# Designing a Minibinder for 3-Hydroxyisobutyrate Dehydrogenase, One Mutation at a Time

The target is 3-hydroxyisobutyrate dehydrogenase, a mitochondrial enzyme of valine breakdown. The binder is a minibinder of 64 residues, a short strand followed by two helices.

Target sequence: SSGVGAARAGNLTFMVGGPEAEFNAAKELLSCMGANVVHCGGVGTGQAAKICNNMLLAISMIGTSEAMNLGIRLGLDPKLLARILNMSSGRCWSSEAYNPVPGVMEGVPAANNYQGGFGTSLMAK
Starting binder sequence: EAPLEIFAQGNNGQPLSVEILEALIEVLEEIVRRGLPKNPRVRRAFLKLIREFKRELREARRRQ

Predicted complex (target, then binder):
Amino acid sequence: SSGVGAARAGNLTFMVGGPEAEFNAAKELLSCMGANVVHCGGVGTGQAAKICNNMLLAISMIGTSEAMNLGIRLGLDPKLLARILNMSSGRCWSSEAYNPVPGVMEGVPAANNYQGGFGTSLMAK
Amino acid sequence: EAPLEIFAQGNNGQPLSVEILEALIEVLEEIVRRGLPKNPRVRRAFLKLIREFKRELREARRRQ
Repeated sequence: SSGVGAARAGNLTFMVGGPEAEFNAAKELLSCMGANVVHCGGVGTGQAAKICNNMLLAISMIGTSEAMNLGIRLGLDPKLLARILNMSSGRCWSSEAYNPVPGVMEGVPAANNYQGGFGTSLMAK
Repeated sequence: EAPLEIFAQGNNGQPLSVEILEALIEVLEEIVRRGLPKNPRVRRAFLKLIREFKRELREARRRQ
């Protein structure tokens, strides 16, 4: 259809919880949009997977922010510190793709509201 | 009556862009207009997904 080609398949994942037959019916249509479709399990498991992912994201954003704040207070250059973290075991999505410290990464919305801006809907809940 | 759950996540938790949300809504609404999915519970899940994307679209537009 006219809209299918506009979606970026590699950028979207659908998490589905419910009976296998209903998942398969949904997957058939959602896959036409070029998306990844994951069956999380029975009823409730889709929400559970989303909650777990959101919790991990929130914890890692806090961890990234606190590690960055400590290093800055100890006199480390923020861009250098971010690079060091991303080369070592402290690396995570938050430190690589969404570092909230102003001036470290371009185009990160949380940098505009650093003290409380990263993943604000997740943190506000 | 346990509903089928569908939710979407883009690029590692980043909010979906206005352009992506508009495209997703367009495709999903066309699917529904064509009478799909045929299974009523799956169809209701698609309708809920459209509503959630429209809410996200309104929020995305307000950020700009």

The site combines several surfaces. The target's strand from L12 to G17 offers a backbone edge, and the binder's strand 1 pairs with it. Beside that edge lie a glycine-rich loop around G44 and a helix carrying K50. The two binder helices cover a greasy patch that includes A7, A26, L29, L30 and M33, with the acidic E22 at its rim.

Both the structures and the binding changes come from a structure prediction model's view of the interface; nothing here was measured. Each design is compared with the parent sequence, the best design so far, and replaces it only if the model predicts a gain.

## Strand 1 beside the glycine loop

Problem: E5 sits on the binder's strand 1, near the target's G44. Can an uncharged amide replace the acid there, in the design E5Q + G10S?

Solution: The model sees no real change for E5Q + G10S. Q5 keeps its backbone pairing with the target's G17 but loses the side-chain hydrogen bond to the backbone of G44. S10, like G10, makes only marginal contact. The likely reading is that a polar side chain of similar size is an acceptable stand-in for E5.

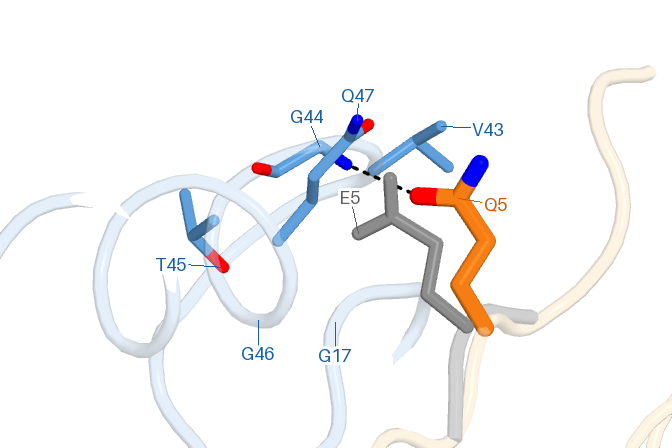
Close-up of E5Q, with the old side chain in gray, the new one in orange and target residues including G17, G44 and Q47 in blue. Here and below, any dashes link polar atoms that lie close in one sampled model; a bond that most other predictions lack is treated as absent in the text.

Problem: What if the side chain at position 5 is much shorter? E5T + P37T tests this while also changing a proline in the loop between the helices.

Solution: E5T + P37T is less likely to bind, by the model. T5 keeps only the backbone pairing with G17, and T37 loses most of P37's contact with L29. Threonine's shorter reach may contribute, but the two mutations came together, so neither can be blamed.

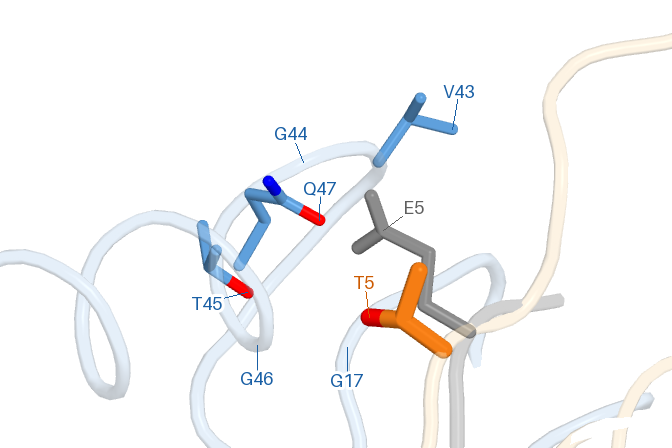
Close-up of E5T near target residues G17, G44 and Q47.

Problem: Proline has no backbone NH to give to strand pairing. How does the binder fare with E5P + V42Y, which also puts a large aromatic on helix 2?

Solution: E5P + V42Y brings a large predicted loss. The model no longer places the binder with confidence, so there are no new contacts to interpret. In the parent sequence, E5 pairs with G17, and V42 rests against E22 and A26. Either mutation could plausibly disrupt its surroundings, and this design cannot separate them.

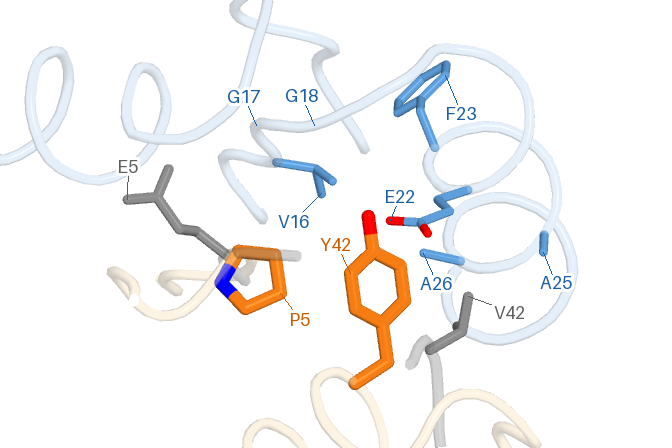
Close-up of E5P and V42Y, with target residues including G17, E22 and A26.

Problem: E5D keeps the negative charge but shortens the side chain. Is the charge enough?

Solution: E5D is predicted to bind about as well as the parent sequence. D5 still pairs with G17, and its side chain hydrogen-bonds to the backbone of G44, G46 and Q47. Elsewhere, A2 loses its contact with V43. The retained acid probably explains why the shorter side chain is tolerated.

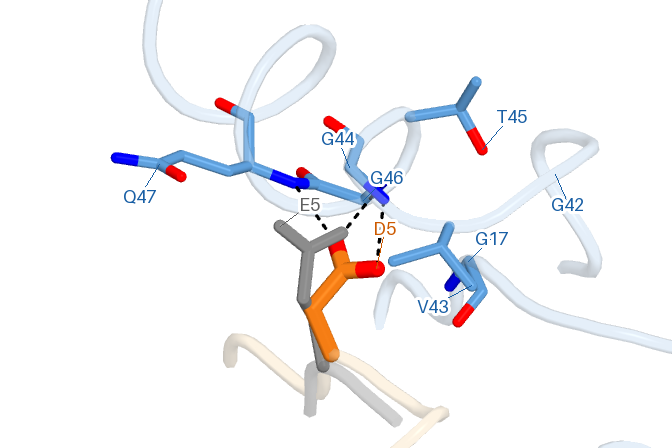
Close-up of E5D near target residues G17, G44, G46 and Q47.

Problem: Could a large aromatic do better at the same position? E5W asks directly.

Solution: The model predicts a loss for E5W. The backbone pairing with G17 survives, but the side chain's contacts with G44 go, and Q9 no longer touches M15. Losing the G44 hydrogen bond cannot be the whole story, since E5Q + G10S lost it without penalty. Tryptophan's bulk and weak polarity may suit this spot poorly.

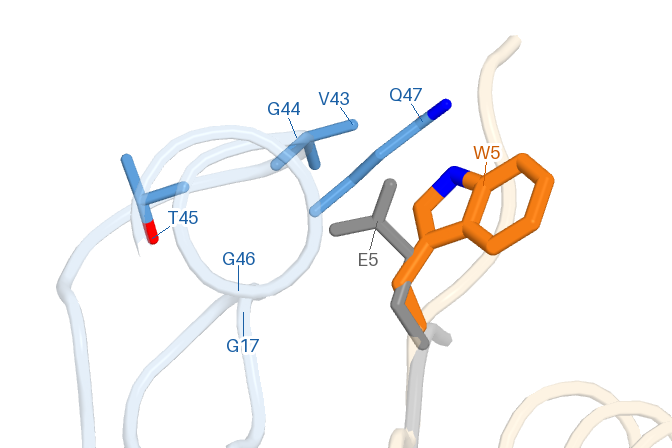
Close-up of E5W near target residues G17, G44 and Q47.

## The turn, helix 1 and the loop between helices

Problem: N12 lies in the loop after strand 1, close to the target's W93. What does a smaller polar residue, N12S, do there?

Solution: N12S earns a predicted gain and becomes part of the parent sequence. N12's side chain rested on W93; S12 instead makes a hydrogen bond to W93 through its own backbone. Farther away, I20 now meets G10, L24 meets A7 and N39 meets E22. The smaller side chain may let the binder settle closer, though that is an inference.

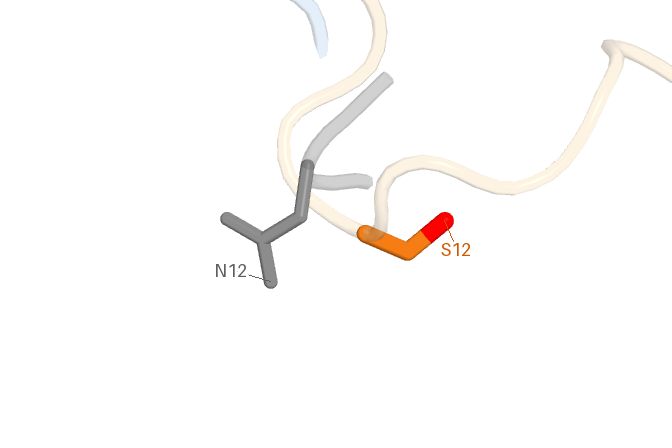
Close-up of N12S, with the old binder laid onto the new pose and no target residue drawn.

Problem: I20 is on helix 1, facing the target's G10. Does the shape of this greasy side chain matter? I20L + E52D tests it, with a second mutation on helix 2.

Solution: I20L + E52D leaves predicted binding essentially where it was. L20 still packs against G10, while position 52 has no steady target contact before or after. L16 does lose its contact with L12. Leucine and isoleucine are similar in size and greasiness, which probably accounts for the tolerance.

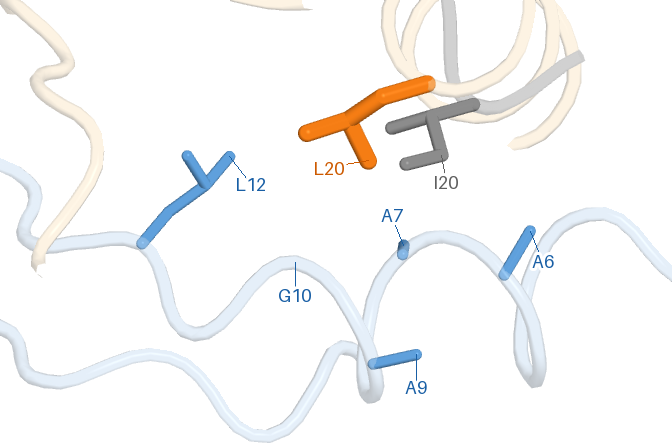
Close-up of I20L near target residues A6, A7, G10 and L12.

Problem: N39, in the loop before helix 2, sits by the target's E22. Would N39Q, with the same amide on a longer side chain, change anything?

Solution: No shift is predicted for N39Q. Q39 keeps the contact with E22 that N39 had. Since both side chains are polar and uncharged, the extra length seems to matter little.

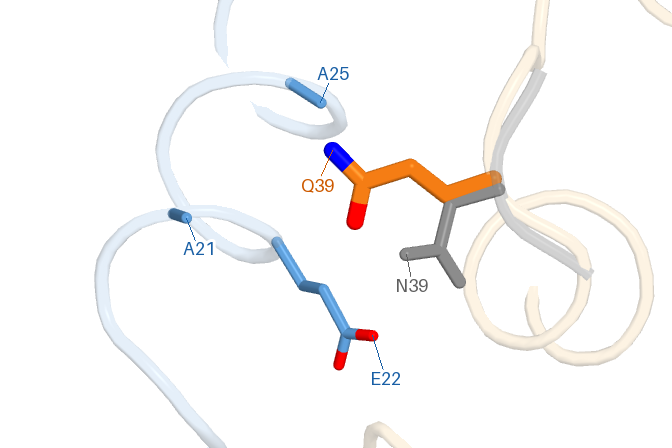
Close-up of N39Q near target residues A21, E22 and A25.

## The greasy middle of strand 1 and helix 2

Problem: A8 sits on strand 1 against the target's F14. What happens when a charged residue goes there, as in E5Q + A8E?

Solution: E5Q + A8E is far less likely to bind, by the model. Q5 keeps its pairing with G17 and its hydrogen bond to the G44 backbone. E8 now lies against L12 and F14, while helix 1 loses contacts with G10, A6 and A7. A charge set against greasy residues is the likelier culprit, though A8E was not tested alone.

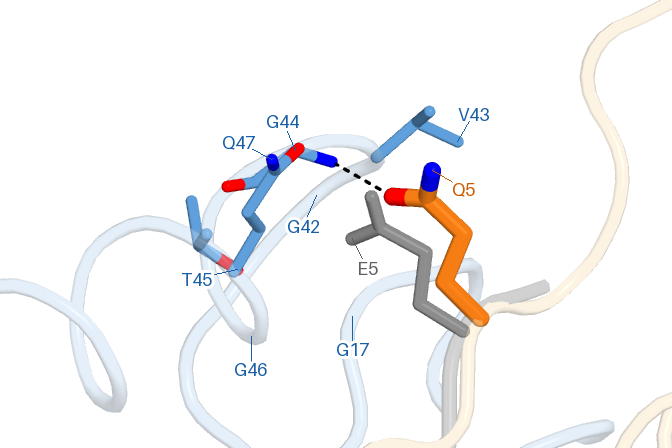
Close-up of E5Q near target residues G17, G44, G46 and Q47.

Problem: V42, on helix 2, faces E22 and A26. With strand 1 left untouched, how does V42Y fare by itself?

Solution: The predicted loss is large, and again the model cannot settle on a pose. V42's contacts with E22 and A26 therefore have no reliable replacement to compare. Tyrosine is much bigger than valine and may simply not fit. V42Y alone could account for the earlier failure of E5P + V42Y, which leaves E5P unjudged.

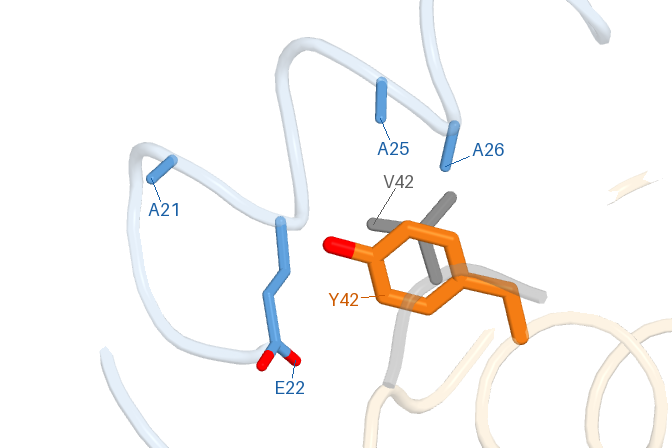
Close-up of V42Y near target residues A21, E22, A25 and A26.

## Strand 1 beside K50

Problem: F7 is a greasy residue on strand 1 lying against the target's K50. What do F7E + G10P do, placing an acid there and a stiff proline near the strand's end?

Solution: F7E + G10P gives a predicted gain, and both mutations join the parent sequence. E7 keeps the backbone pairing with M15 and the contacts with G46, Q47 and K50, and adds a salt bridge to K50. P10 packs on L12, where G10 had little contact, and Q9 gains a hydrogen bond to N54. Opposite charges probably help at position 7, but the pair was tested only together.

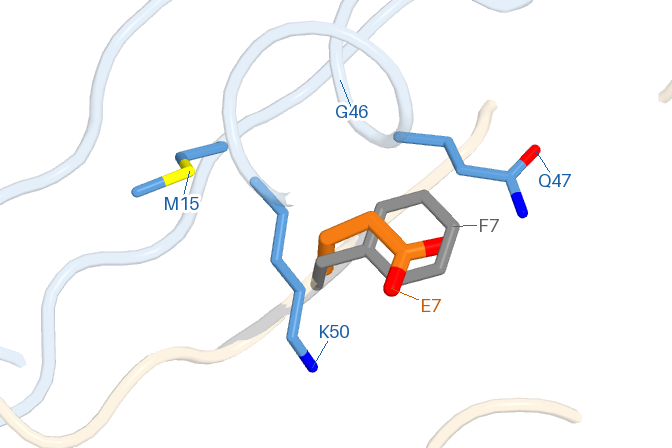
Close-up of F7E near target residues M15, G46, Q47 and K50.

Problem: Q9 also pairs along strand 1, and its side chain reaches N54. Is that polar contact needed, or will Q9I do?

Solution: Q9I is neither more nor less likely to bind, by the model. I9 keeps the backbone pairing with T13 and the contact with M15. It gives up the hydrogen bond to N54 but touches K50 and N53. The new greasy contact may offset the lost polar one.

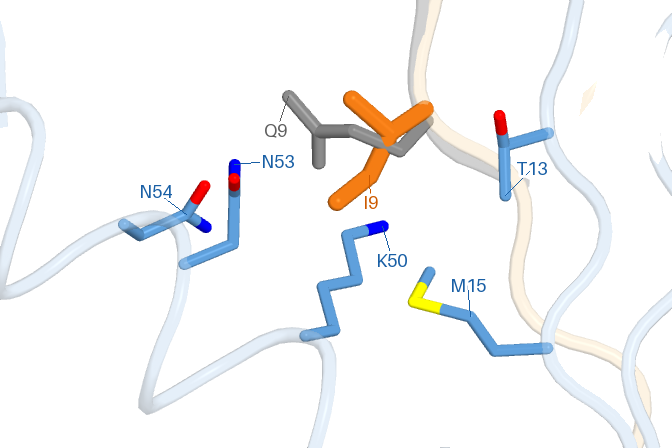
Close-up of Q9I near target residues T13, M15, K50, N53 and N54.

Problem: Does helix 1 need a greasy residue facing G10? E5D + I20D puts an acid there, together with the shorter acid on strand 1.

Solution: Predicted binding holds steady with E5D + I20D. D5 keeps its G17 pairing and its hydrogen bonds to the G44, G46 and Q47 backbone. D20 gives up I20's contact with G10 and only grazes V4 and R8. I20's contact is perhaps too small to be decisive, but a paired design cannot prove it.

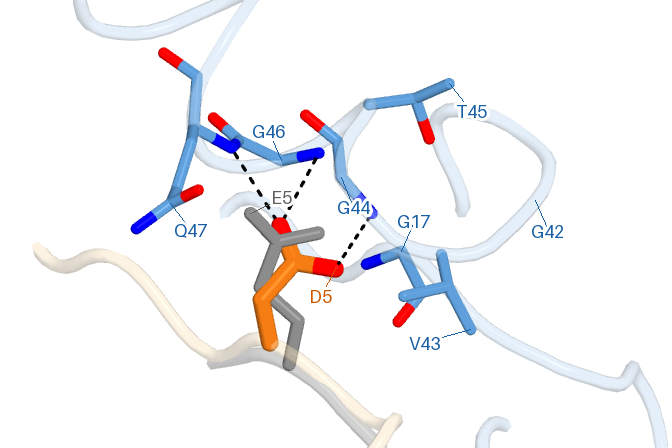
Close-up of E5D near target residues G17, G44, G46 and Q47.

## The strand's end and the rim of the site

Problem: Binder residues 10 and 11 meet the target near L12 and its own N11. Is there room for two aromatics, P10F + N11Y?

Solution: P10F + N11Y is predicted to bind less well. F10 still packs on L12, and Y11 reaches W93. However, Q9 loses its hydrogen bond to N54, Q14 its contact with Y98, and L16 its contact with G10. Two bulky side chains may disturb their neighbors, but the fault cannot be assigned to either one.

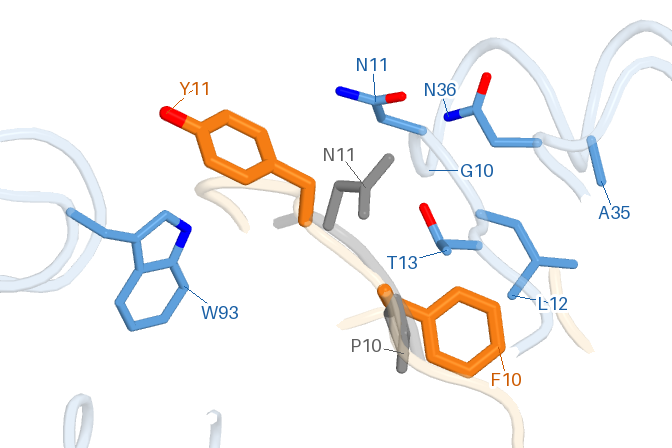
Close-up of P10F and N11Y, with target residues including N11, L12, T13 and W93.

Problem: Can A8 become larger while staying greasy, and can helix 2 do without its positive charge? A8M + R41E asks both.

Solution: A8M + R41E scarcely moves the prediction. M8 stays on F14 and adds contact with L12. E41 loses the salt bridge that R41 makes with E22, as expected when two acids face each other. Perhaps the methionine's greasy contact offsets that loss; the paired design leaves it open.

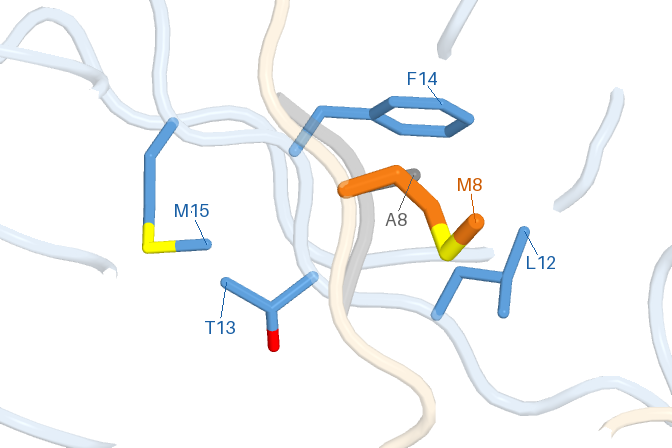
Close-up of A8M near target residues L12, T13, F14 and M15.

Problem: L24 is a greasy residue of helix 1, set against A7, L12 and M33. Can E5D + L24N keep the interface with a polar residue there?

Solution: The model rates E5D + L24N level with the parent sequence. N24 loses L12 but still touches A7 and M33, and D5 again hydrogen-bonds to the G44, G46 and Q47 backbone. Asparagine's smaller size may explain the lost contact, while the surrounding greasy residues remain.

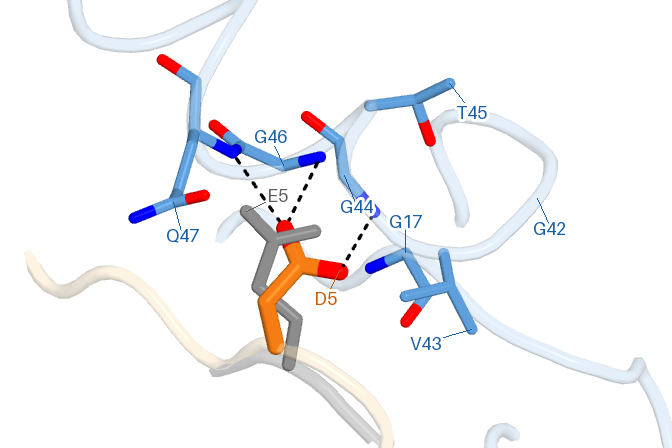
Close-up of E5D near target residues G17, G44, G46 and Q47.

Problem: The binder's N11 uses both backbone and side chain against the target. How much does the side chain matter, if N11A removes it?

Solution: N11A makes no meaningful difference to predicted binding. A11 keeps the backbone pairing and packing with the target's N11 but loses the side-chain hydrogen bonds to N11 and T13. The side chain's polarity therefore seems dispensable here.

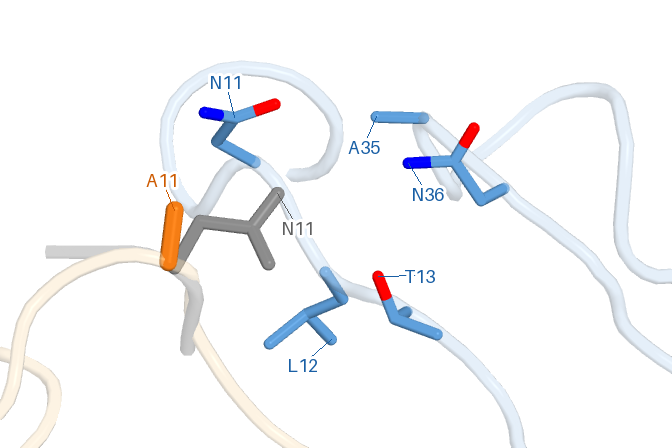
Close-up of N11A near target residues N11, L12, T13 and N36.

Problem: P37, in the loop before helix 2, packs on L29 at the edge of the greasy patch. Does P37A weaken the binder?

Solution: P37A is predicted to perform on par with the parent sequence. A37 has only slight contact with L29, and L36 loses L29 as well, while N39 gains a hydrogen bond to E22. P37's contact is probably peripheral.

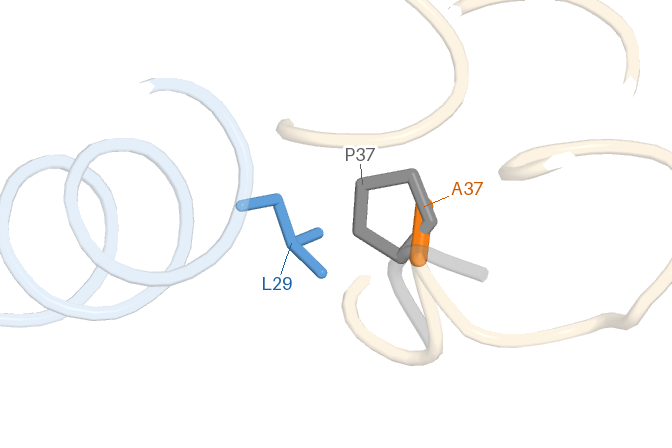
Close-up of P37A near target residue L29.

The best design is thus the parent sequence carrying F7E, G10P and N12S, with a large predicted gain over the starting binder.

Final binder sequence: EAPLEIEAQPNSGQPLSVEILEALIEVLEEIVRRGLPKNPRVRRAFLKLIREFKRELREARRRQ

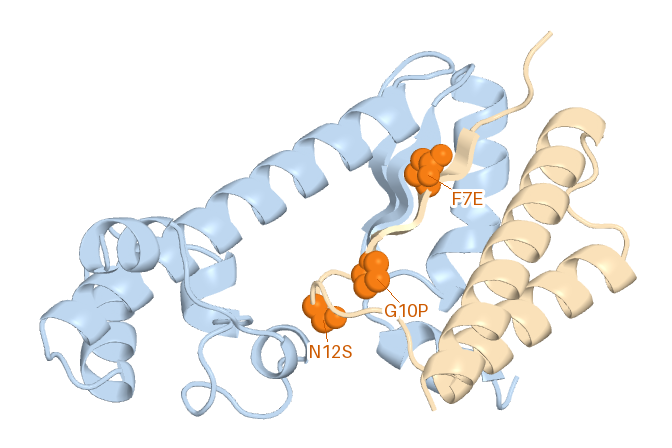
The whole final complex, with the target in pale blue, the binder in pale orange and the side chains that differ from the start as orange spheres.

## What this target wants from a binder

The predictions favor a strand that pairs with the target's backbone at T13, M15 and G17, through binder positions 9, 7 and 5. Position 5 suits an acid best supported by E or D; Q is tolerated beside G10S, and W is disfavored. T and P appeared only in weaker pairs, so their own effects are unknown.

Position 7 appears to favor an acid facing K50, and position 10 a proline against L12, though they gained together. Position 8 is best kept small or greasy against F14: M was tolerated in a pair, while a charge is suspect. Position 9 accepts either Q or I. Position 11 needs little from its side chain, and a pair of aromatics at 10 and 11 is best avoided. At position 12, small and polar S is favored over N.

On the helices, V42 is the clearest warning: keep it compact, because Y brings a large predicted loss. Positions 20, 24, 37, 39 and 41 look more forgiving, although the changes at 20, 24 and 41 were tested only in pairs. The untested greasy residues V27, L28 and F46 cover the patch around M33, L29 and L30, and keeping them is the cautious choice.